# Shaping a minibinder against a chalcone isomerase domain

A tyrosine stands on a β-strand of the target, a chalcone isomerase domain-containing protein from Emiliania huxleyi. The starting 66-residue minibinder lays a helix against this ring and pairs a strand with the target's sheet.

Target sequence: MGGGTRYKYGAVKVYAVGVYLDSGGVATLKRSGKRGQALFDAVSGSRTAKTLLLRFHRSVGGKAVVDALRDALKGVSKPLVERFEAALKAVLGESVARGAQLYLTCKADSLYVSDAAAPGQTVGGKGLCLALFGVYLGKQPVSQAVKDGFEAGFAALAA

Starting binder: GLERLVKFLQENAKKFNKENGLSYTYSDKFFEELAKEFLAAAKKLGSKYLFFVGEAAFYSDEDEEQ

Backbone model:
């Protein structure tokens, strides 16, 4: 019997996340002495350059990635969310290949969205970068493992 | 280095599976390539600092990704 399993239910799409900070941002954070959620909040609110790199382990629809990131944002005005969505759609297209990389680089209130190709898309607006990093470093993160990994890596550096 | 990052990624993936009730497994080579990718990205960004992090997931209504 060819199995009663159906693929009409959704699937979990796993990806890896990296956080990159510039040396000035790291120095400031180290001097602050902050730990735990206070540290995560300081990273999210930092105005120095910082990047989230998302690396997809399987192919996935571009719309699915856009929807997932949009749905994870909190406290961002609807017009700004719509501009963020447009930038993601422009960069990602209809499908995201296995192994694809998405760069989300923030500096001050400006977000640069790129798949490592230049040029990318720029989105300006207060609160977007804070909310975006909060997806991973906020009090209700999409993955506690990501938060724990960041803290462990920062602690090893600061020691 | 690279070996430390590989081990970090492997341990993070185990924690991610445990926290989410998942059982995804990947080869040692997969983690080696992943670590190389993240280190290469640091050079492209001009960043000396990479704070790993690990895996996350989202749910898709698509039955199967191509």
């Amino acid at each position: 019997m060819g199995g009663g399993t159906r693929y009409k239910y959704g699937a979990v799409k796993v990806y890896a996340v990296g956080v990159y900070l510039d040396s000035g941002g790291v120095a400031t954070l180290k001097r602050s002495g902050k730990r735990g959620q206070a540290l995560f909040d300081a990273v999210s609110g930092s105005r120095t350059a910082k990047t989230l790199l998302l690396r997809f382990h399987r192919s996935v629809g571009g719309k699915a990635v856009v929807d997932a990131l949009r749905d994870a944002l909190k406290g961002v005005s609807k017009p700004l969310v719509e501009r963020f969505e447009a930038a993601l759609k422009a960069v990602l297209g209809e499908s995201v290949a296995r192994g694809a990389q998405l760069y989300l680089t923030c500096k001050a209130d400006s977000l640069y969205v790129s798949d490592a190709a230049a040029p990318g898309q720029t989105v300006g607006g207060k609160g977007l970068c804070l909310a975006l990093f909060g997806v991973y470093l906020g009090k209700q993160p999409v993955s506690q493992a990501v938060k724990d990994g960041f803290e462990a890596g920062f602690a090893a550096l600061a020691a | 280095g690279l070996e430390r990052l590989v081990k970090f990624l492997q341990e993070n993936a185990k924690k991610f599976n445990k926290e989410n009730g998942l059982s995804y497994t990947y080869s040692d080579k997969f983690f080696e390539e992943l670590a190389k990718e993240f280190l290469a990205a640091a050079k492209k960004l001009g960043s000396k600092y990479l704070f790993f992090v690990g895996e996350a997931a989202f749910y898709s209504d698509e039955d199967e990704e191509q």

Every structure and binding outcome here is a computer prediction, not a measurement. Each candidate is built on and compared with the best design so far, the baseline. Changes always name binder residues.

## 1. E19Q/G54L

What happens with glutamine in the first helix and leucine in the strand? Predicted affinity is lower. Q19 trades a like-charge encounter with target D148 for a hydrogen bond to target A145's backbone, but L54 loses glycine's backbone bond to target V17. Leucine may crowd the paired strands, though neither change is tested alone.

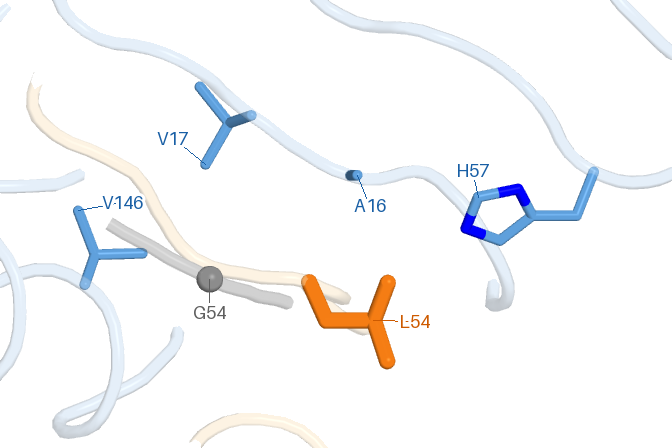
G54L near target A16, V17, H57 and V146, with the old side chain gray, the new one orange and target residues blue. These views use one predicted model apiece and draw its polar contacts as dashes; a bond that most other predictions lack is treated as absent in the text.

## 2. E55M

How does methionine compare with glutamate on the strand? E55M is predicted to boost binding and enters the baseline. The backbone bond to target S143 and contact with target V14 remain, while methionine also reaches target A16 and H57. A flexible, nonpolar chain probably suits this largely hydrophobic patch better than a charge.

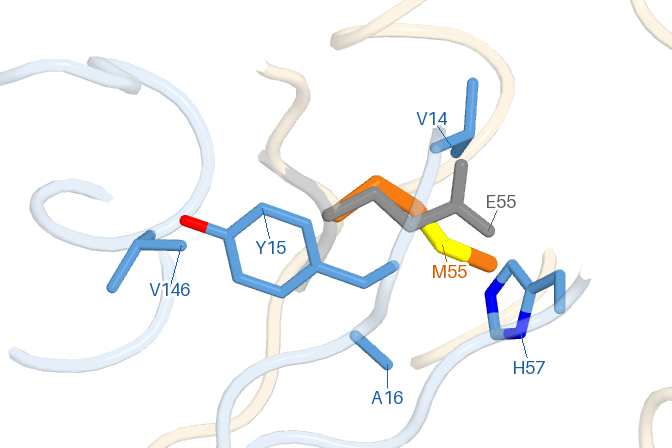
E55M with target V14, Y15, A16, H57 and V146.

## 3. L50V

Does shortening this strand leucine matter? Predicted binding is essentially unchanged, so the baseline stays. Leucine rests on target G18 and Y20, whereas valine only grazes target V19 and Y20, and binder Y49 loses its backbone bond to target L21. The contacts do not explain why these losses are tolerated.

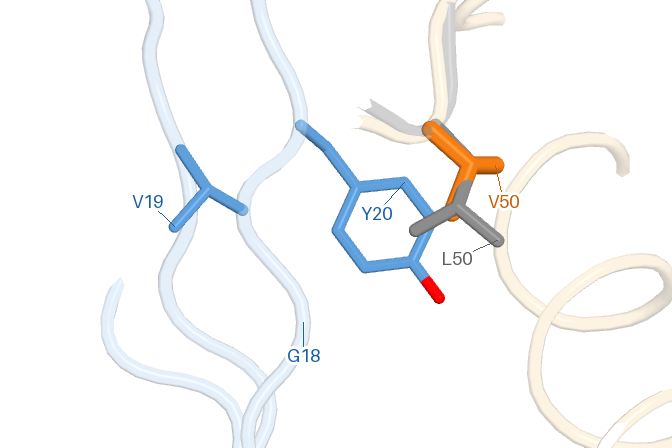
L50V with target G18, V19 and Y20.

## 4. A57G

What about removing a methyl group farther along the strand? Predicted affinity increases, and A57G is kept. Alanine's packing against target V14 fades, while binder Y59 moves from target V12 to G10, hydrogen-bonding to its backbone. Glycine's flexibility may let the end of the strand settle differently.

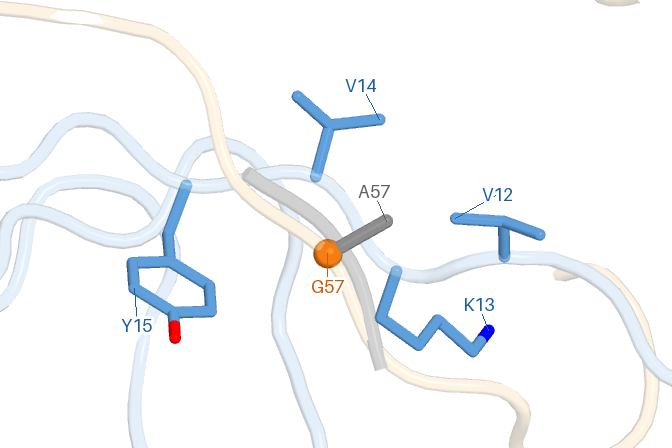
A57G with target V12, K13, V14 and Y15.

## 5. A42D/Y49I

What do aspartate in the second helix and isoleucine in the strand bring? The candidate scores level with the baseline and is set aside. D42 largely gives up alanine's contact with target Y20. I49 keeps target S23 and bonds to target L21's backbone, but lacks tyrosine's reach to target V26 and L157. Gains and losses may cancel.

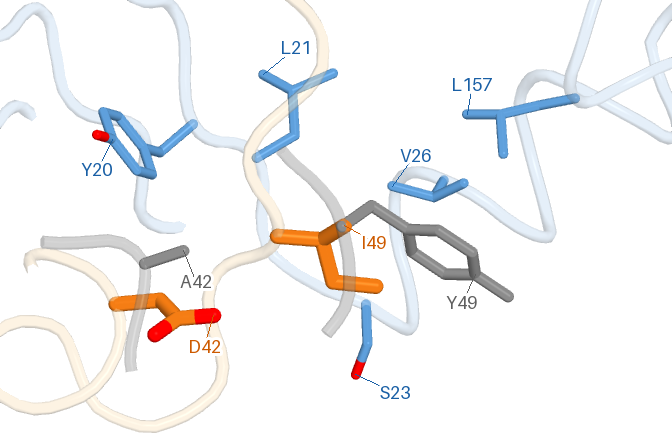
Y49I and A42D with target Y20, L21, S23, V26 and L157.

## 6. S47F/Y49R/A56P

How does one loop change fare alongside two in the strand? Predicted affinity is far lower, and the binder shifts position. F47 adds packing around target Y20 and T51, but R49 exchanges tyrosine's packing for a like-charge approach to target K30. P56, having no amide hydrogen, loses alanine's backbone bond to target Y15. Repulsion and broken pairing are both plausible causes.

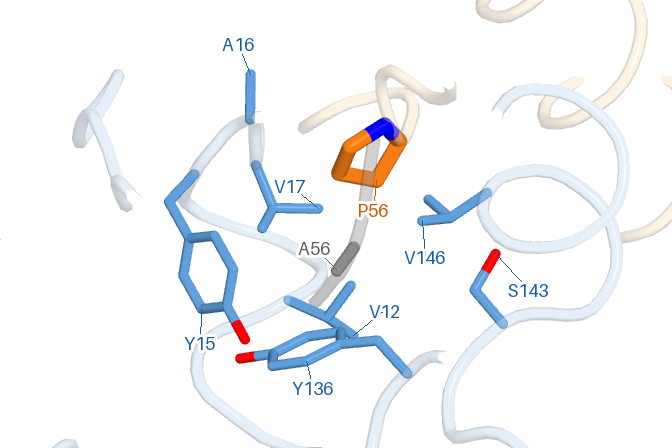
A56P with target V12, Y15, A16, V17, Y136, S143 and V146.

## 7. F38M

What if methionine replaces this ring in the second helix? Predicted binding holds about steady, and the baseline stands. Phenylalanine spreads over target A16, V17, G18, Y20, L53 and R55. Methionine retains only target L53 and the hydrogen bond from its backbone to target Y20, so the ring's wider coverage appears dispensable.

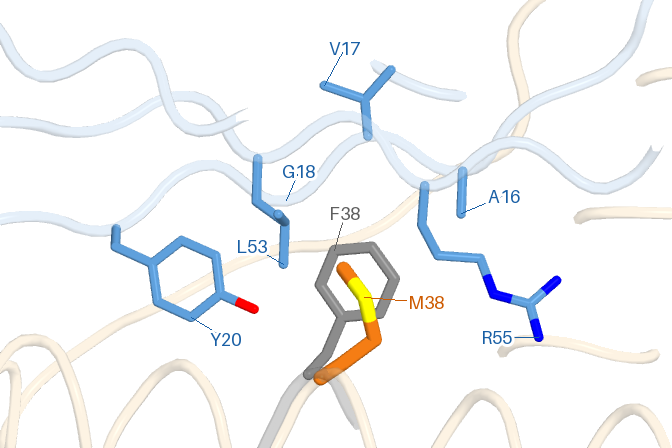
F38M with target A16, V17, G18, Y20, L53 and R55.

## 8. Y49M/L50V

What does valine at 50 do beside a methionine? The pair scores above the baseline and is carried forward. M49 leaves tyrosine's patch for target Y20 and L21. V50 moves the other way, from target Y20 to S23 and V26, and pairs with target L21's backbone. Binder K48 gains a backbone bond to target S23, while binder F51 loses its bond to target V19.

This stretch of strand seems to slip by one residue into a new register. Since L50V alone is neutral, the gain probably needs Y49M, by itself or in combination.

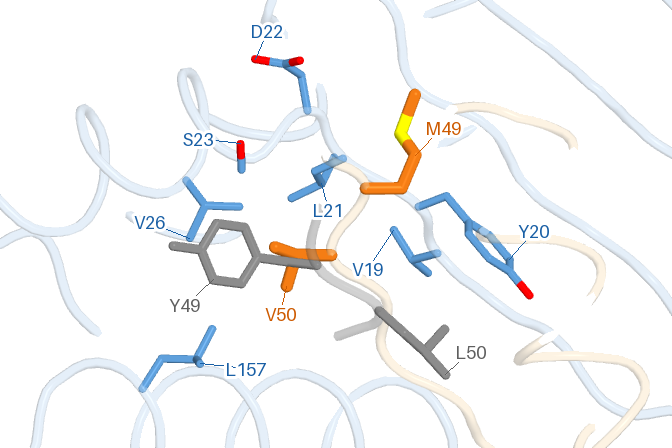
Y49M and L50V with target V19, Y20, L21, D22, S23, V26 and L157.

## 9. Y24F/E62Q

Does it matter if a loop loses a hydroxyl and the last helix a charge? Predicted affinity is about the same, and neither change is kept. F24 cannot make tyrosine's hydrogen bond to target V12's backbone, but its packing extends from target V14 to Y9 and V12, perhaps compensating. Position 62 goes from glancing contact to nothing lasting.

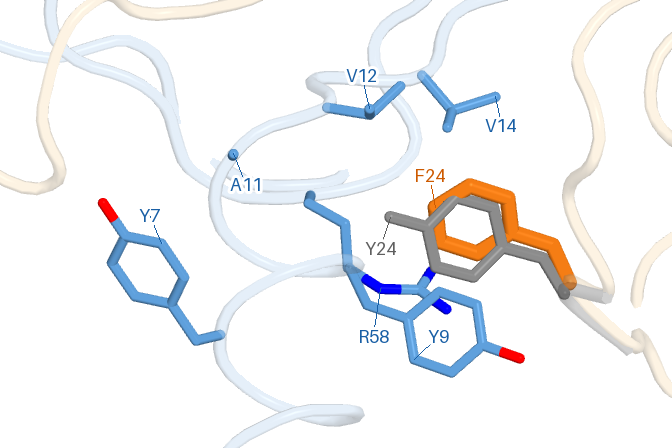
Y24F with target Y7, Y9, A11, V12, V14 and R58.

## 10. Y59K/E65S

And lysine late in the strand, with serine near the C-terminus? Predicted binding is effectively unchanged, leaving the baseline in place. Tyrosine lies against target G10 and A11, while lysine just brushes target A11 and V12. Neither residue at 65 steadily touches the target. These side chains seem peripheral.

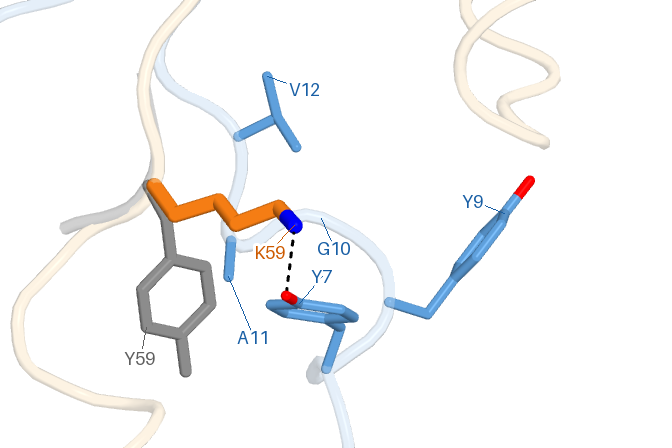
Y59K with target Y7, Y9, G10, A11 and V12.

## 11. A56V

How does valine compare with alanine at 56? A56V is predicted to diminish binding sharply. It keeps the backbone bond and packing with target Y15 and adds target Y136 and V142. However, binder N12 and F16 lose packing on target A145, and binder K15 on target D148. The branched side chain may wedge the first helix away.

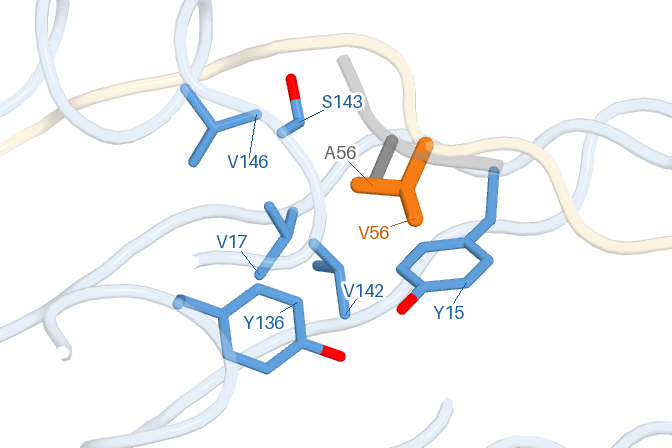
A56V with target Y15, V17, Y136, V142, S143 and V146.

## 12. Y26K/G54F

What follows from lysine in the loop and phenylalanine in the strand? Predicted affinity decreases steeply, and the pose moves. Position 26 loses its faint contact with target V14 and H57. F54 forfeits glycine's backbone bond to target V17, and binder K15's salt bridge to target D148 breaks. The parallel with G54L suggests little room at 54, although both cases include a second change.

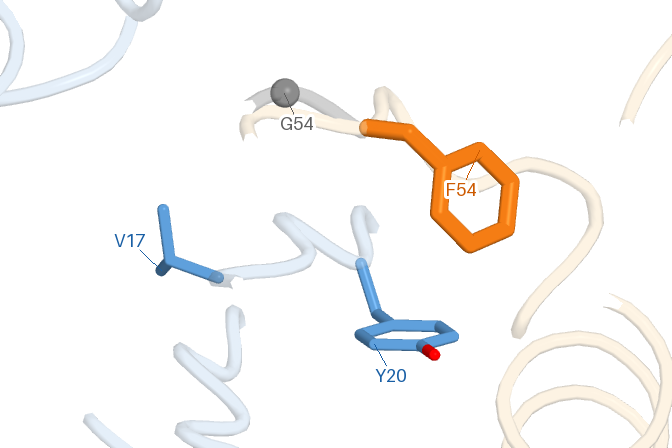
G54F with target V17 and Y20, the old binder laid onto the new pose.

## 13. K44R/V50E/F51V

What comes of arginine in the second helix, with glutamate and valine in the strand? Predicted binding is improved, and all three join the baseline. Where lysine only skims target Y103, arginine hydrogen-bonds to target Q101 and Y103. E50 keeps valine's contacts, adds a hydrogen bond to target S23 and reaches target L157. V51 touches target G18 as well as Y20, and binder F52 gains target V19 and L21. Both polar bonds and closer packing may contribute, but no change is isolated.

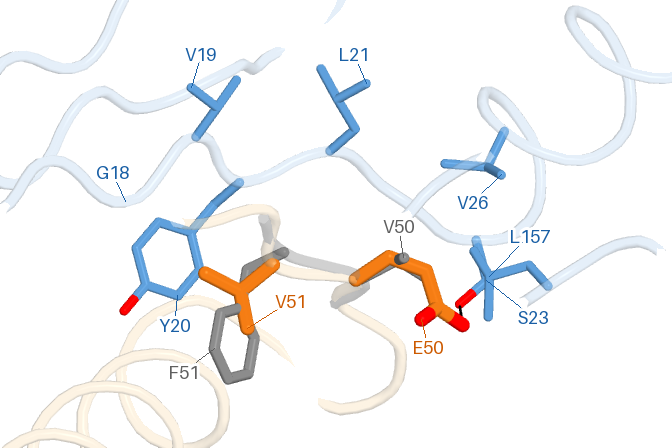
V50E and F51V with target G18, V19, Y20, L21, S23, V26 and L157.

## 14. A56K

How does a long, flexible side chain fare at 56? This candidate scores far below the baseline. Lysine preserves alanine's pairing with target Y15 and reaches target V142, but binder F16 again loses target A145. With uncharged valine also costly, size is the likeliest shared cause.

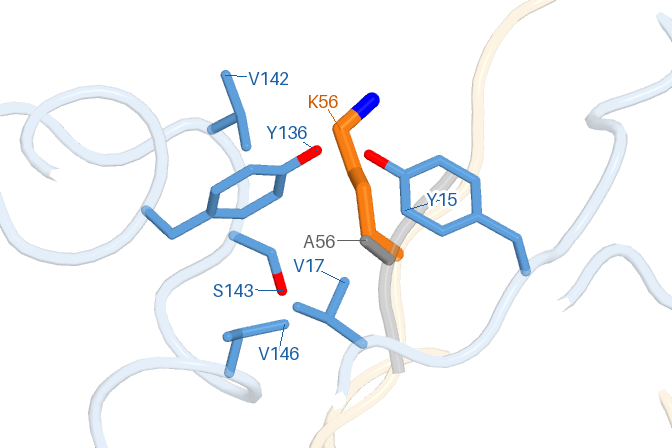
A56K with target Y15, V17, Y136, V142, S143 and V146.

## 15. E50H

What if histidine replaces glutamate at 50? Predicted affinity barely moves, so glutamate stays. Both pair with target L21, hydrogen-bond to target S23 and pack against target V26 and L157. The negative charge therefore appears unnecessary.

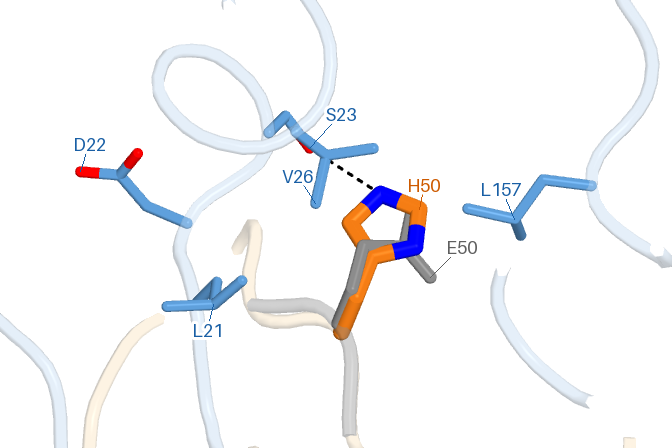
E50H with target L21, D22, S23, V26 and L157.

## 16. F38M

How does methionine at 38 behave beside the rearranged strand? Predicted binding is again about unchanged, and phenylalanine remains. Of the ring's packing partners, methionine now keeps only target A16, along with the hydrogen bond to target Y20. Either hydrophobic residue seems adequate.

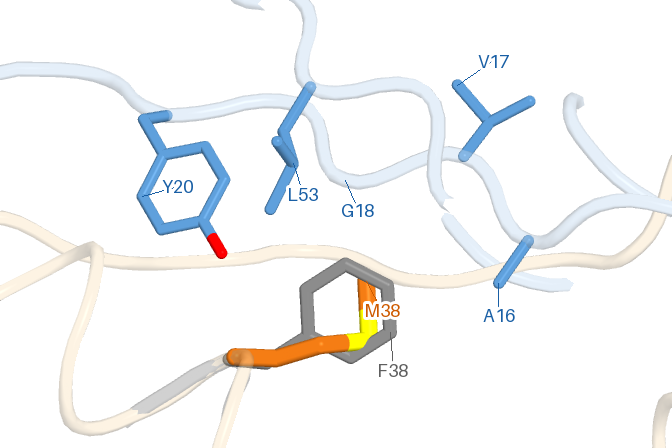
F38M with target A16, V17, G18, Y20 and L53.

## What this target wants

The best design is candidate 13, carrying K44R/Y49M/L50E/F51V/E55M/A57G. Its predicted affinity is far higher than the starting binder's, and its interface is modelled with confidence.

Final binder: GLERLVKFLQENAKKFNKENGLSYTYSDKFFEELAKEFLAAAKRLGSKMEVFVGMAGFYSDEDEEQ

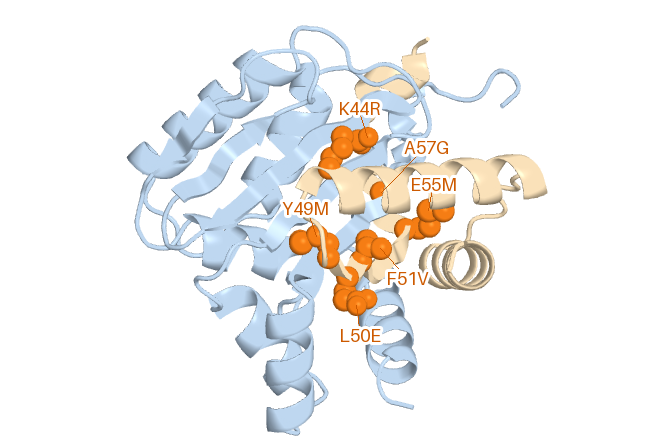
The final complex, with the target pale blue, the binder pale orange and side chains that differ from the start as orange spheres.

The predictions favor a binder strand paired with the target's backbone from A11 to S23. Binder F52 sits among target V19, L21, F150 and F154, and binder F58 against target Y15, V60 and V65, though neither ring is varied here. Methionine suits binder position 55, and glycine suits 57. The favored combinations also place methionine at 49, valine at 51, and a polar residue able to pack, glutamate or histidine, at 50.

Binder F8, N12 and F16 hold the first helix against the target helix around A145 and G153. The second helix covers target Y20 with nonpolar residues at 38, 41, 42 and 45, while binder E37 and R44 bond to target R55, Q101 and Y103.

Binder positions 24, 38 and 59 appear to tolerate some variation. Above all, the predictions favor keeping alanine at 56 and, less certainly, glycine at 54, and avoiding larger side chains or proline where the strands meet so closely.